# Substitutions in an antibody Fv modelled against a copper-translocating P-type ATPase

The target was a copper-translocating P-type ATPase from Spongiibacteraceae, possibly a single domain of it.

Target sequence (residues cited without a prefix): MSASKRNTPSSVHNKTTLQLTILGMNCGACVGRITRALNELDGIDGVEINLAAKTADIIVNDADIDSDTIIAAIAEAGYQASPIALANHE

Starting Fv (heavy chain H: and light chain L:, each numbered sequentially): VH: QVQLQQWGAGLLKPSETLSLTCAVYGGSLDNAFWSWIRQPPGKGLEWIGEIDQSGFTKYNPSLKSRVTMSVDTSKNQFSLKVSSVTAADTAVYFCARLDVTETALDVWGKGTTVTVSS VL: QSVLTQPPSASGTPGQRVSISCSGSSSNIGIASVWWYQQLPGTAPKLLIFLNKKRPSGVPDRFSGSKSGTSASLAISGLRSEDEADYYCAAWDSSLKAVVFGTGTKVTVL

Every structure and outcome below reflects a computed view of the interface rather than a laboratory measurement.

1. L:Ser33Asn, in CDR-L1, was predicted to favor binding strongly over the starting design. Serine had offered only a main-chain hydrogen bond with Glu40. Asparagine kept this, hydrogen-bonded to the backbone of Asn39 and Leu41, and rested against Asp42. Its longer amide side chain probably reached backbone groups exposed where the target helix gave way to a loop. This variant became the template, the best design so far, against which the next step was judged.

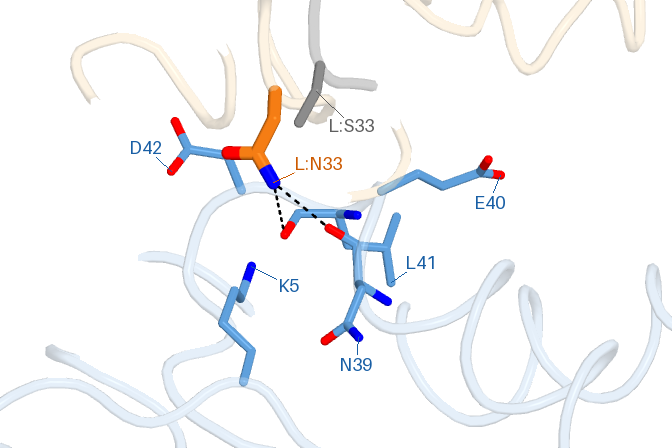
L:Ser33Asn beside Asn39, Glu40, Leu41 and Asp42, with the old side chain in gray, the new one in orange and target residues in blue. Throughout, dashed lines are the polar contacts of just the one model drawn; some don't hold up in repeat predictions, and the text doesn't count them.

2. When H:Phe56His and H:Thr103Pro were tried together, modelled binding rose. In CDR-H2, histidine lay against Arg33 as phenylalanine had, while in CDR-H3, proline retained threonine's contacts with Arg36, Asn39 and Glu40. The contacts therefore did not explain the gain. Proline may have stiffened its loop, but neither substitution could be credited alone. Both entered the template.

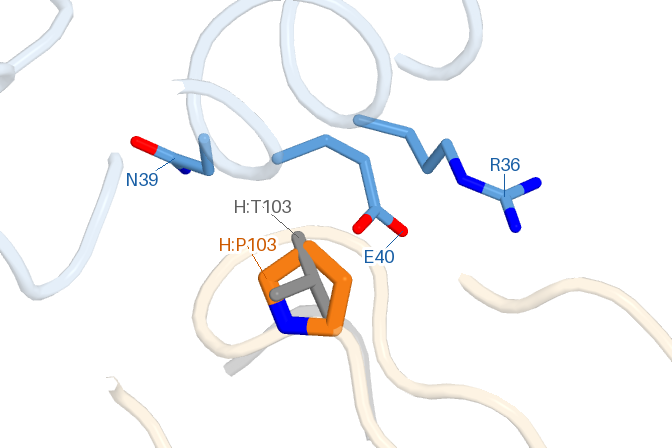
H:Thr103Pro beside Arg36, Asn39 and Glu40.

3. The variant carrying H:Ser54Val and H:Pro103Leu was predicted to bind far more loosely than the template. Valine exchanged serine's hydrogen bond to Arg33 for contact with Ala29, although H:His56 now hydrogen-bonded to that arginine. Leucine kept proline's partners, but H:Val100 lost contact with Arg36. Either the missing hydroxyl or a less constrained CDR-H3 could have been responsible, and neither substitution was kept.

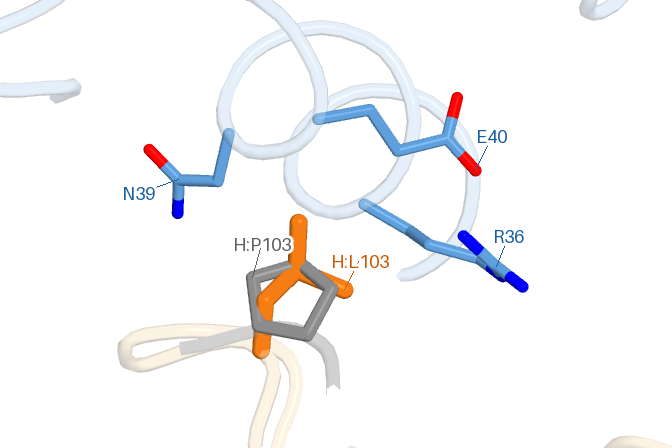
H:Pro103Leu beside Arg36, Asn39 and Glu40.

4. Computed affinity after L:Trp92Arg, in CDR-L3, stood above that of the template. Tryptophan had rested against Arg36 and Glu40. Arginine preserved the Glu40 contact and added a salt bridge to it, which apparently outweighed the cost of approaching the positive charge of Arg36. The substitution was carried forward.

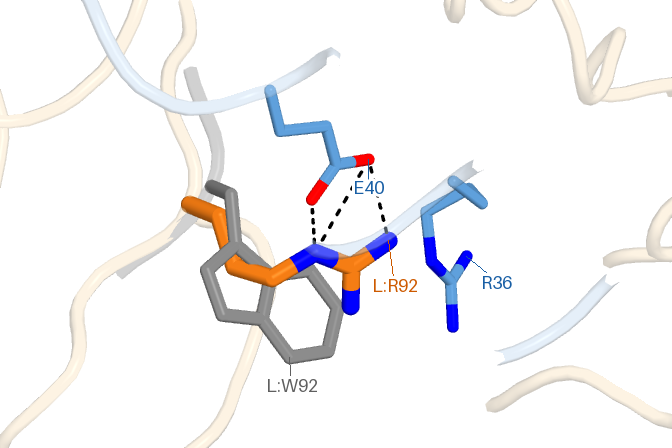
L:Trp92Arg with Arg36 and Glu40.

5. Introduced together, L:Ile31Tyr and L:Arg92Gln were a predicted setback for binding. Tyrosine kept the main-chain hydrogen bond with Asp42 and added contact with Leu41, while glutamine touched Glu40 without a salt bridge. L:Asn33 and L:Trp35 also lost packing around Glu40. These losses plausibly outweighed new bonds from H:Val100 to Asn39 and from L:Lys97 to Glu76, though the two substitutions were not separated. The template was retained.

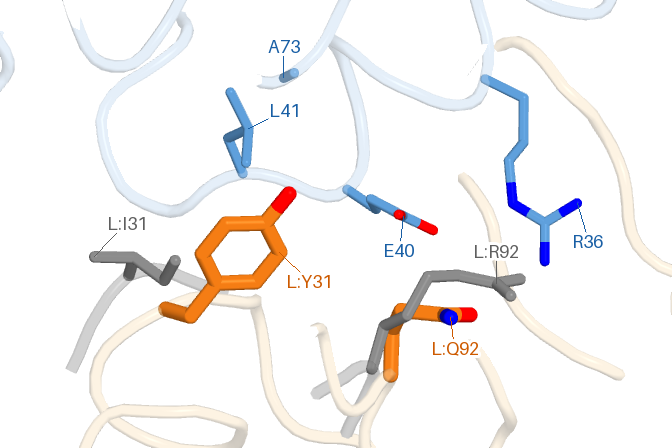
L:Ile31Tyr and L:Arg92Gln with Arg36, Glu40, Leu41 and Ala73.

6. The pair H:Phe33Asp and H:His56Asp was expected to weaken the complex greatly. The aspartates formed salt bridges with Arg36 and Arg33, respectively, but the CDR-H1 phenylalanine's contacts with Gly32 and Arg33 disappeared. Added charge pairing seemed a poor replacement for broad ring packing, and the pair was set aside.

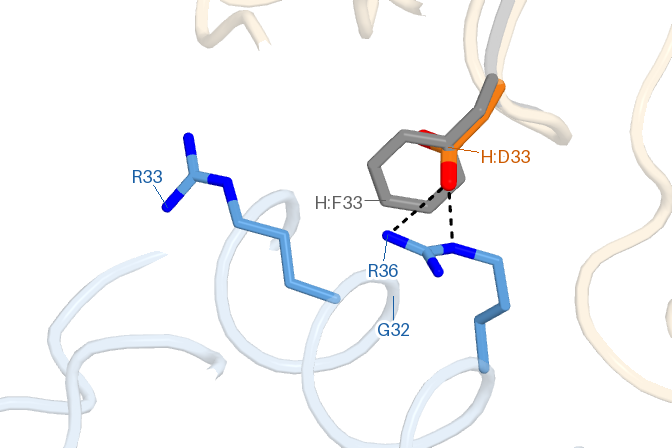
H:Phe33Asp beside Gly32, Arg33 and Arg36.

7. Within CDR-H3, H:Thr101Gly with H:Pro103Ser strongly disfavored modelled binding. Glycine preserved the backbone hydrogen bond to Asn39, but serine touched only Asn39, giving up Arg36 and Glu40, and L:Trp35 also parted from Glu40. Both substitutions allow more backbone freedom, which may have made the bound loop costlier to order. Neither was adopted.

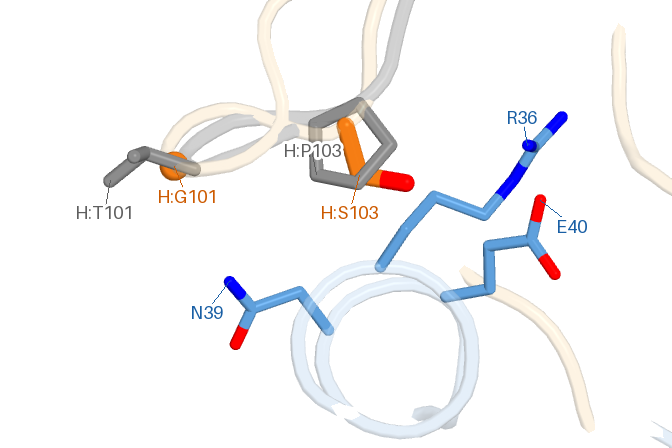
H:Thr101Gly and H:Pro103Ser with Arg36, Asn39 and Glu40.

8. When L:Leu51Arg was tried in CDR-L2, predicted binding held steady. Leucine had only grazed Asn39, whereas arginine hydrogen-bonded to it and to the backbone of Ile44. The cost of immobilizing a long side chain, along with lost packing between L:Asn33 and Asp42, may have cancelled the benefit. The template kept leucine.

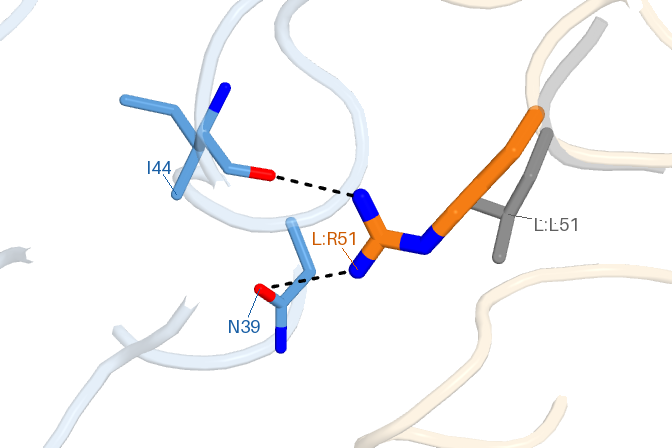
L:Leu51Arg with Asn39 and Ile44.

9. The H:Asp52Tyr variant was computed to bind far more loosely than the template. This CDR-H2 aspartate had formed a salt bridge with Arg33, which a bulky, neutral ring could not reproduce. The variant could not be placed reliably on the target, so its contacts remained unknown, and it was discarded.

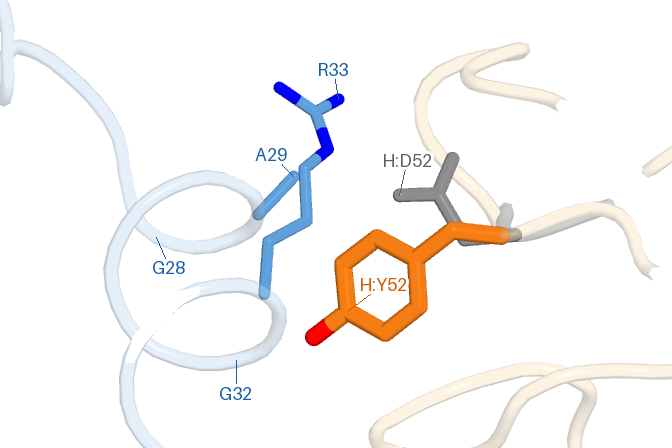
H:Asp52Tyr laid onto the template's pose, near Gly28, Ala29, Gly32 and Arg33.

10. Predicted affinity after H:Pro103Ser alone stood below that of the template. Serine touched Asn39 and Glu40 and hydrogen-bonded to the backbone of Arg36, while L:Arg92 gained a salt bridge with Glu76. However, proline's packing against Arg36 was lost, as was that of L:Trp35 against Glu40. The compact, rigid ring appeared more valuable than the added polar bonds, and proline stayed.

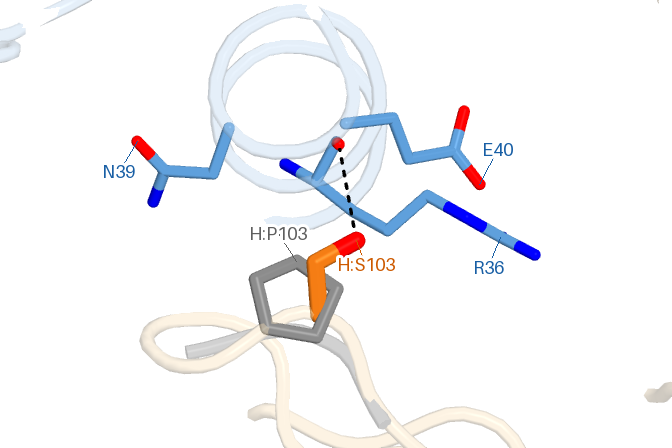
H:Pro103Ser beside Arg36, Asn39 and Glu40.

11. Introduced jointly, H:Glu50Arg and L:Leu51Asp were a large setback for modelled binding. No dependable arrangement of the complex emerged. The CDR-H2 glutamate had formed a salt bridge with Arg36, whereas the leucine had scarcely reached Asn39. Repulsion between arginines was thus a plausible cause, although this step did not isolate it. Both substitutions were dropped.

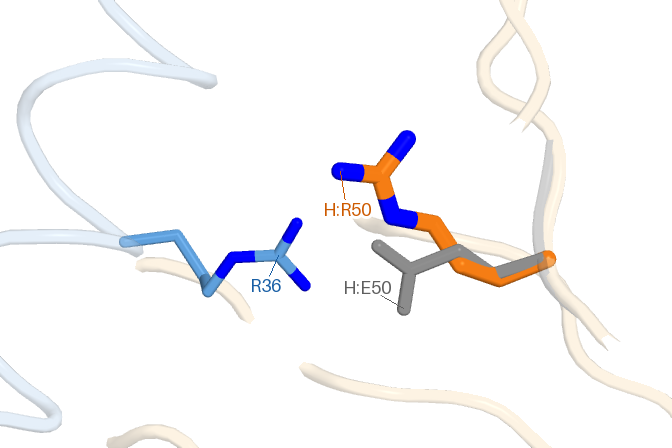
H:Glu50Arg laid onto the template's pose, near Arg36.

12. H:Phe33Asp alone was expected to weaken the complex. Aspartate touched Arg36 and formed a salt bridge with it, but no longer covered Gly32 or Arg33, and L:Trp35 lost contact with Glu40. Because glycine leaves a helix surface open, a flat ring probably fitted here better than a short carboxylate. Phenylalanine was retained.

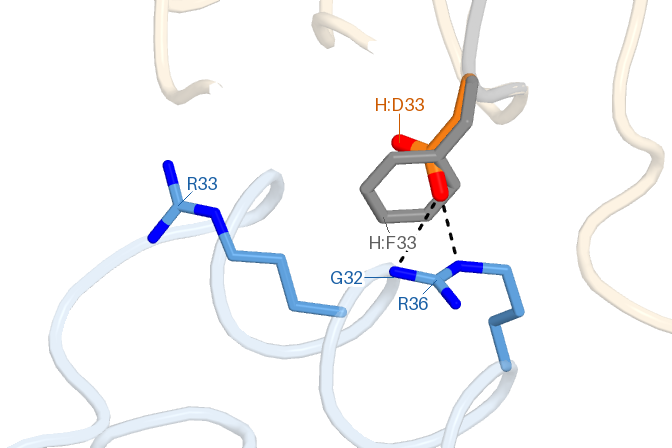
H:Phe33Asp with Gly32, Arg33 and Arg36.

13. H:Asp52Ser was predicted to disfavor binding strongly. As with tyrosine in step 9, the bound arrangement became uncertain. Since both a small and a large neutral residue fared badly, loss of the salt bridge to Arg33 was a likelier explanation than crowding. The template was unchanged.

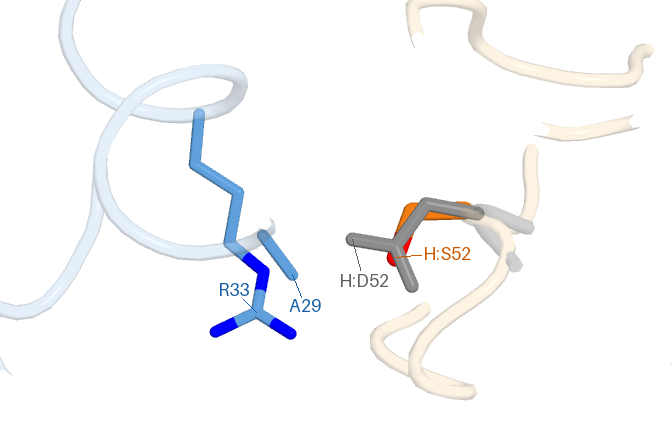
H:Asp52Ser laid onto the template's pose, near Ala29 and Arg33.

14. With H:Phe33Tyr, computed binding dropped. Tyrosine still lay against Arg33 and Arg36 but, like aspartate, lost Gly32. An aromatic ring alone was apparently insufficient, and the added hydroxyl may have prevented a close fit to the helix. The substitution was not kept.

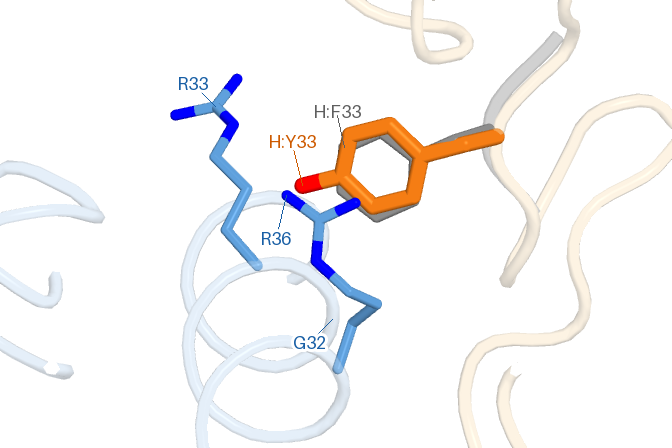
H:Phe33Tyr beside Gly32, Arg33 and Arg36.

15. The H:His56Asp variant was predicted to bind on a par with the template. Aspartate maintained contact with Arg33 and added a salt bridge, perhaps of little value because H:Asp52 already paired with that arginine. Together with step 12, this implicated H:Phe33Asp in the loss at step 6, although the pair had fared worse than either substitution alone. Histidine stayed.

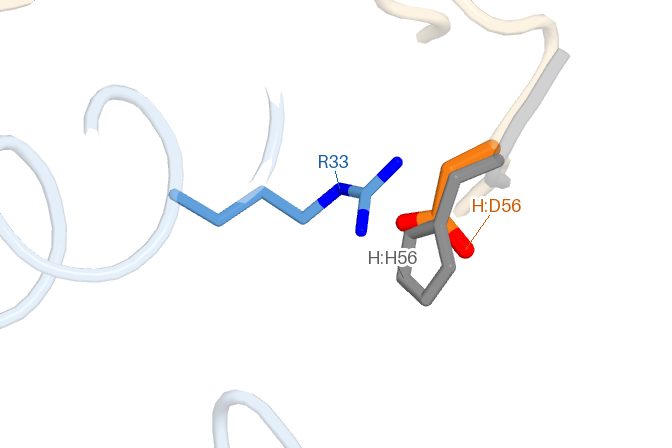
H:His56Asp beside Arg33.

16. Modelled affinity after H:Leu98Asp, in CDR-H3, stood level with that of the template. Nonpolar contact with Arg36 gave way to a salt bridge, but the new carboxylate also lay near Glu40. Attraction and repulsion may have roughly balanced, and leucine was retained.

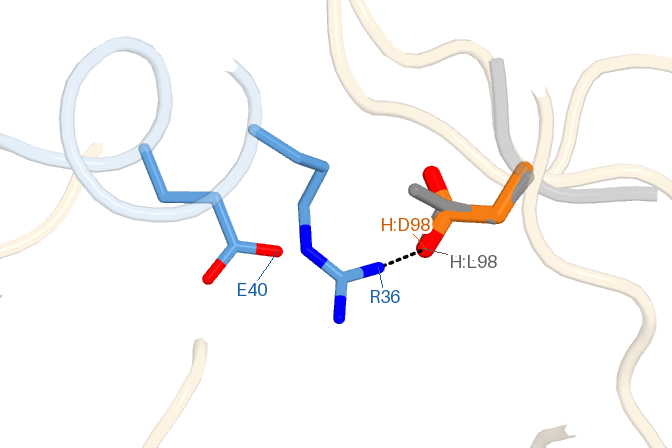
H:Leu98Asp with Arg36 and Glu40.

17. Introduced together, H:His56Phe and L:Leu51Arg were a neutral change for predicted binding. Phenylalanine took over histidine's contact with Arg33. Arginine again reached the backbone of Ile44, this time without bonding to Asn39, and L:Asn33 again lost its packing against Asp42. Both positions seemed tolerant, and the template stood.

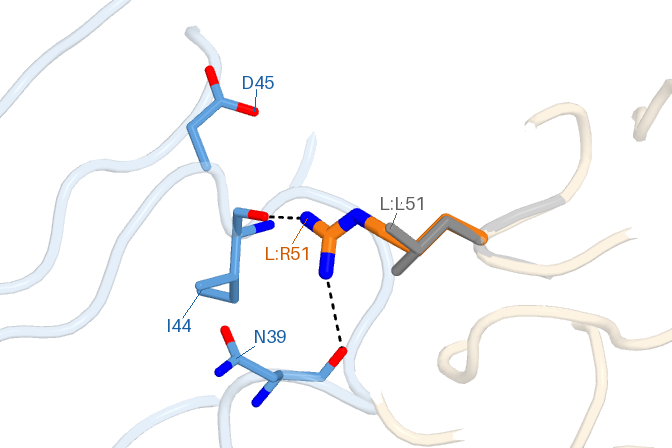
L:Leu51Arg near Asn39, Ile44 and Asp45, with the template laid onto the variant's pose.

18. H:His56Phe with H:Lys58Asn was expected to leave the strength of the complex about unchanged. Contact with Arg33 persisted, and asparagine removed a CDR-H2 positive charge near Arg36 while making only marginal contact itself. H:Val100 gained a backbone hydrogen bond to Asn39 but lost Thr35. Any relief of repulsion was apparently small or offset, and neither substitution was adopted.

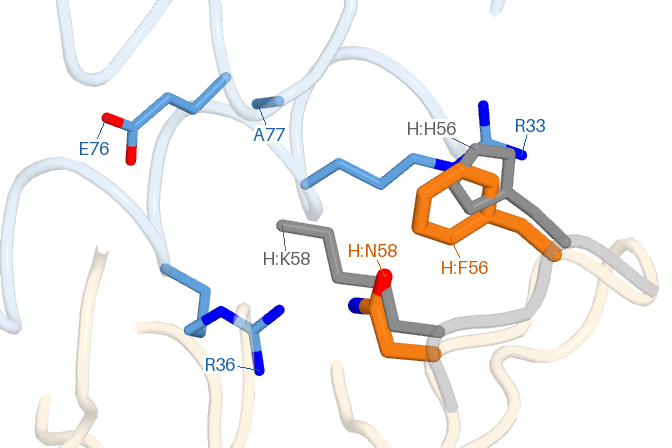
H:His56Phe and H:Lys58Asn with Arg33, Arg36, Glu76 and Ala77.

The best design overall was the template established in step 4, carrying H:Phe56His, H:Thr103Pro, L:Ser33Asn and L:Trp92Arg. It was predicted to bind far better than the starting Fv, and its interface was modelled with confidence.

Final sequence: VH: QVQLQQWGAGLLKPSETLSLTCAVYGGSLDNAFWSWIRQPPGKGLEWIGEIDQSGHTKYNPSLKSRVTMSVDTSKNQFSLKVSSVTAADTAVYFCARLDVTEPALDVWGKGTTVTVSS VL: QSVLTQPPSASGTPGQRVSISCSGSSSNIGIANVWWYQQLPGTAPKLLIFLNKKRPSGVPDRFSGSKSGTSASLAISGLRSEDEADYYCAARDSSLKAVVFGTGTKVTVL

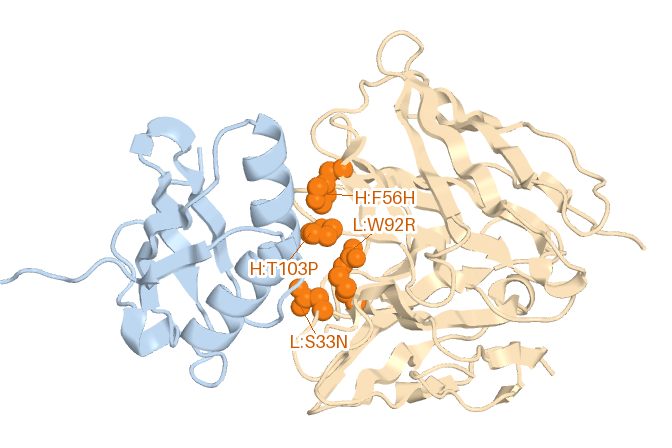
The final complex, with the target in pale blue, the binder in pale orange and side chains that differ from the start as orange spheres.

Taken together, the predictions favored a binder matched to two neighboring patches on the target. At the basic helical patch, they favored an acid at H:Asp52 to pair with Arg33, probably another at H:Glu50 for Arg36, and an unsubstituted aromatic ring at H:Phe33 spanning Gly32 and both arginines. A small hydrogen-bonding residue at H:Ser54 may also have helped. From Asn39 to Asp42, they favored a rigid H:Pro103, an amide at L:Asn33 to engage the target backbone, and a positive charge at L:Arg92 opposite Glu40.

H:His56, H:Lys58, H:Leu98 and L:Leu51 each tolerated at least one replacement, and extra salt bridges or hydrogen bonds among these positions brought no predicted gain. The changes to avoid, according to the predictions, were neutralizing H:Asp52, making H:Phe33 more polar, exchanging H:Pro103 for a more flexible residue and, less certainly, reversing the charge of H:Glu50.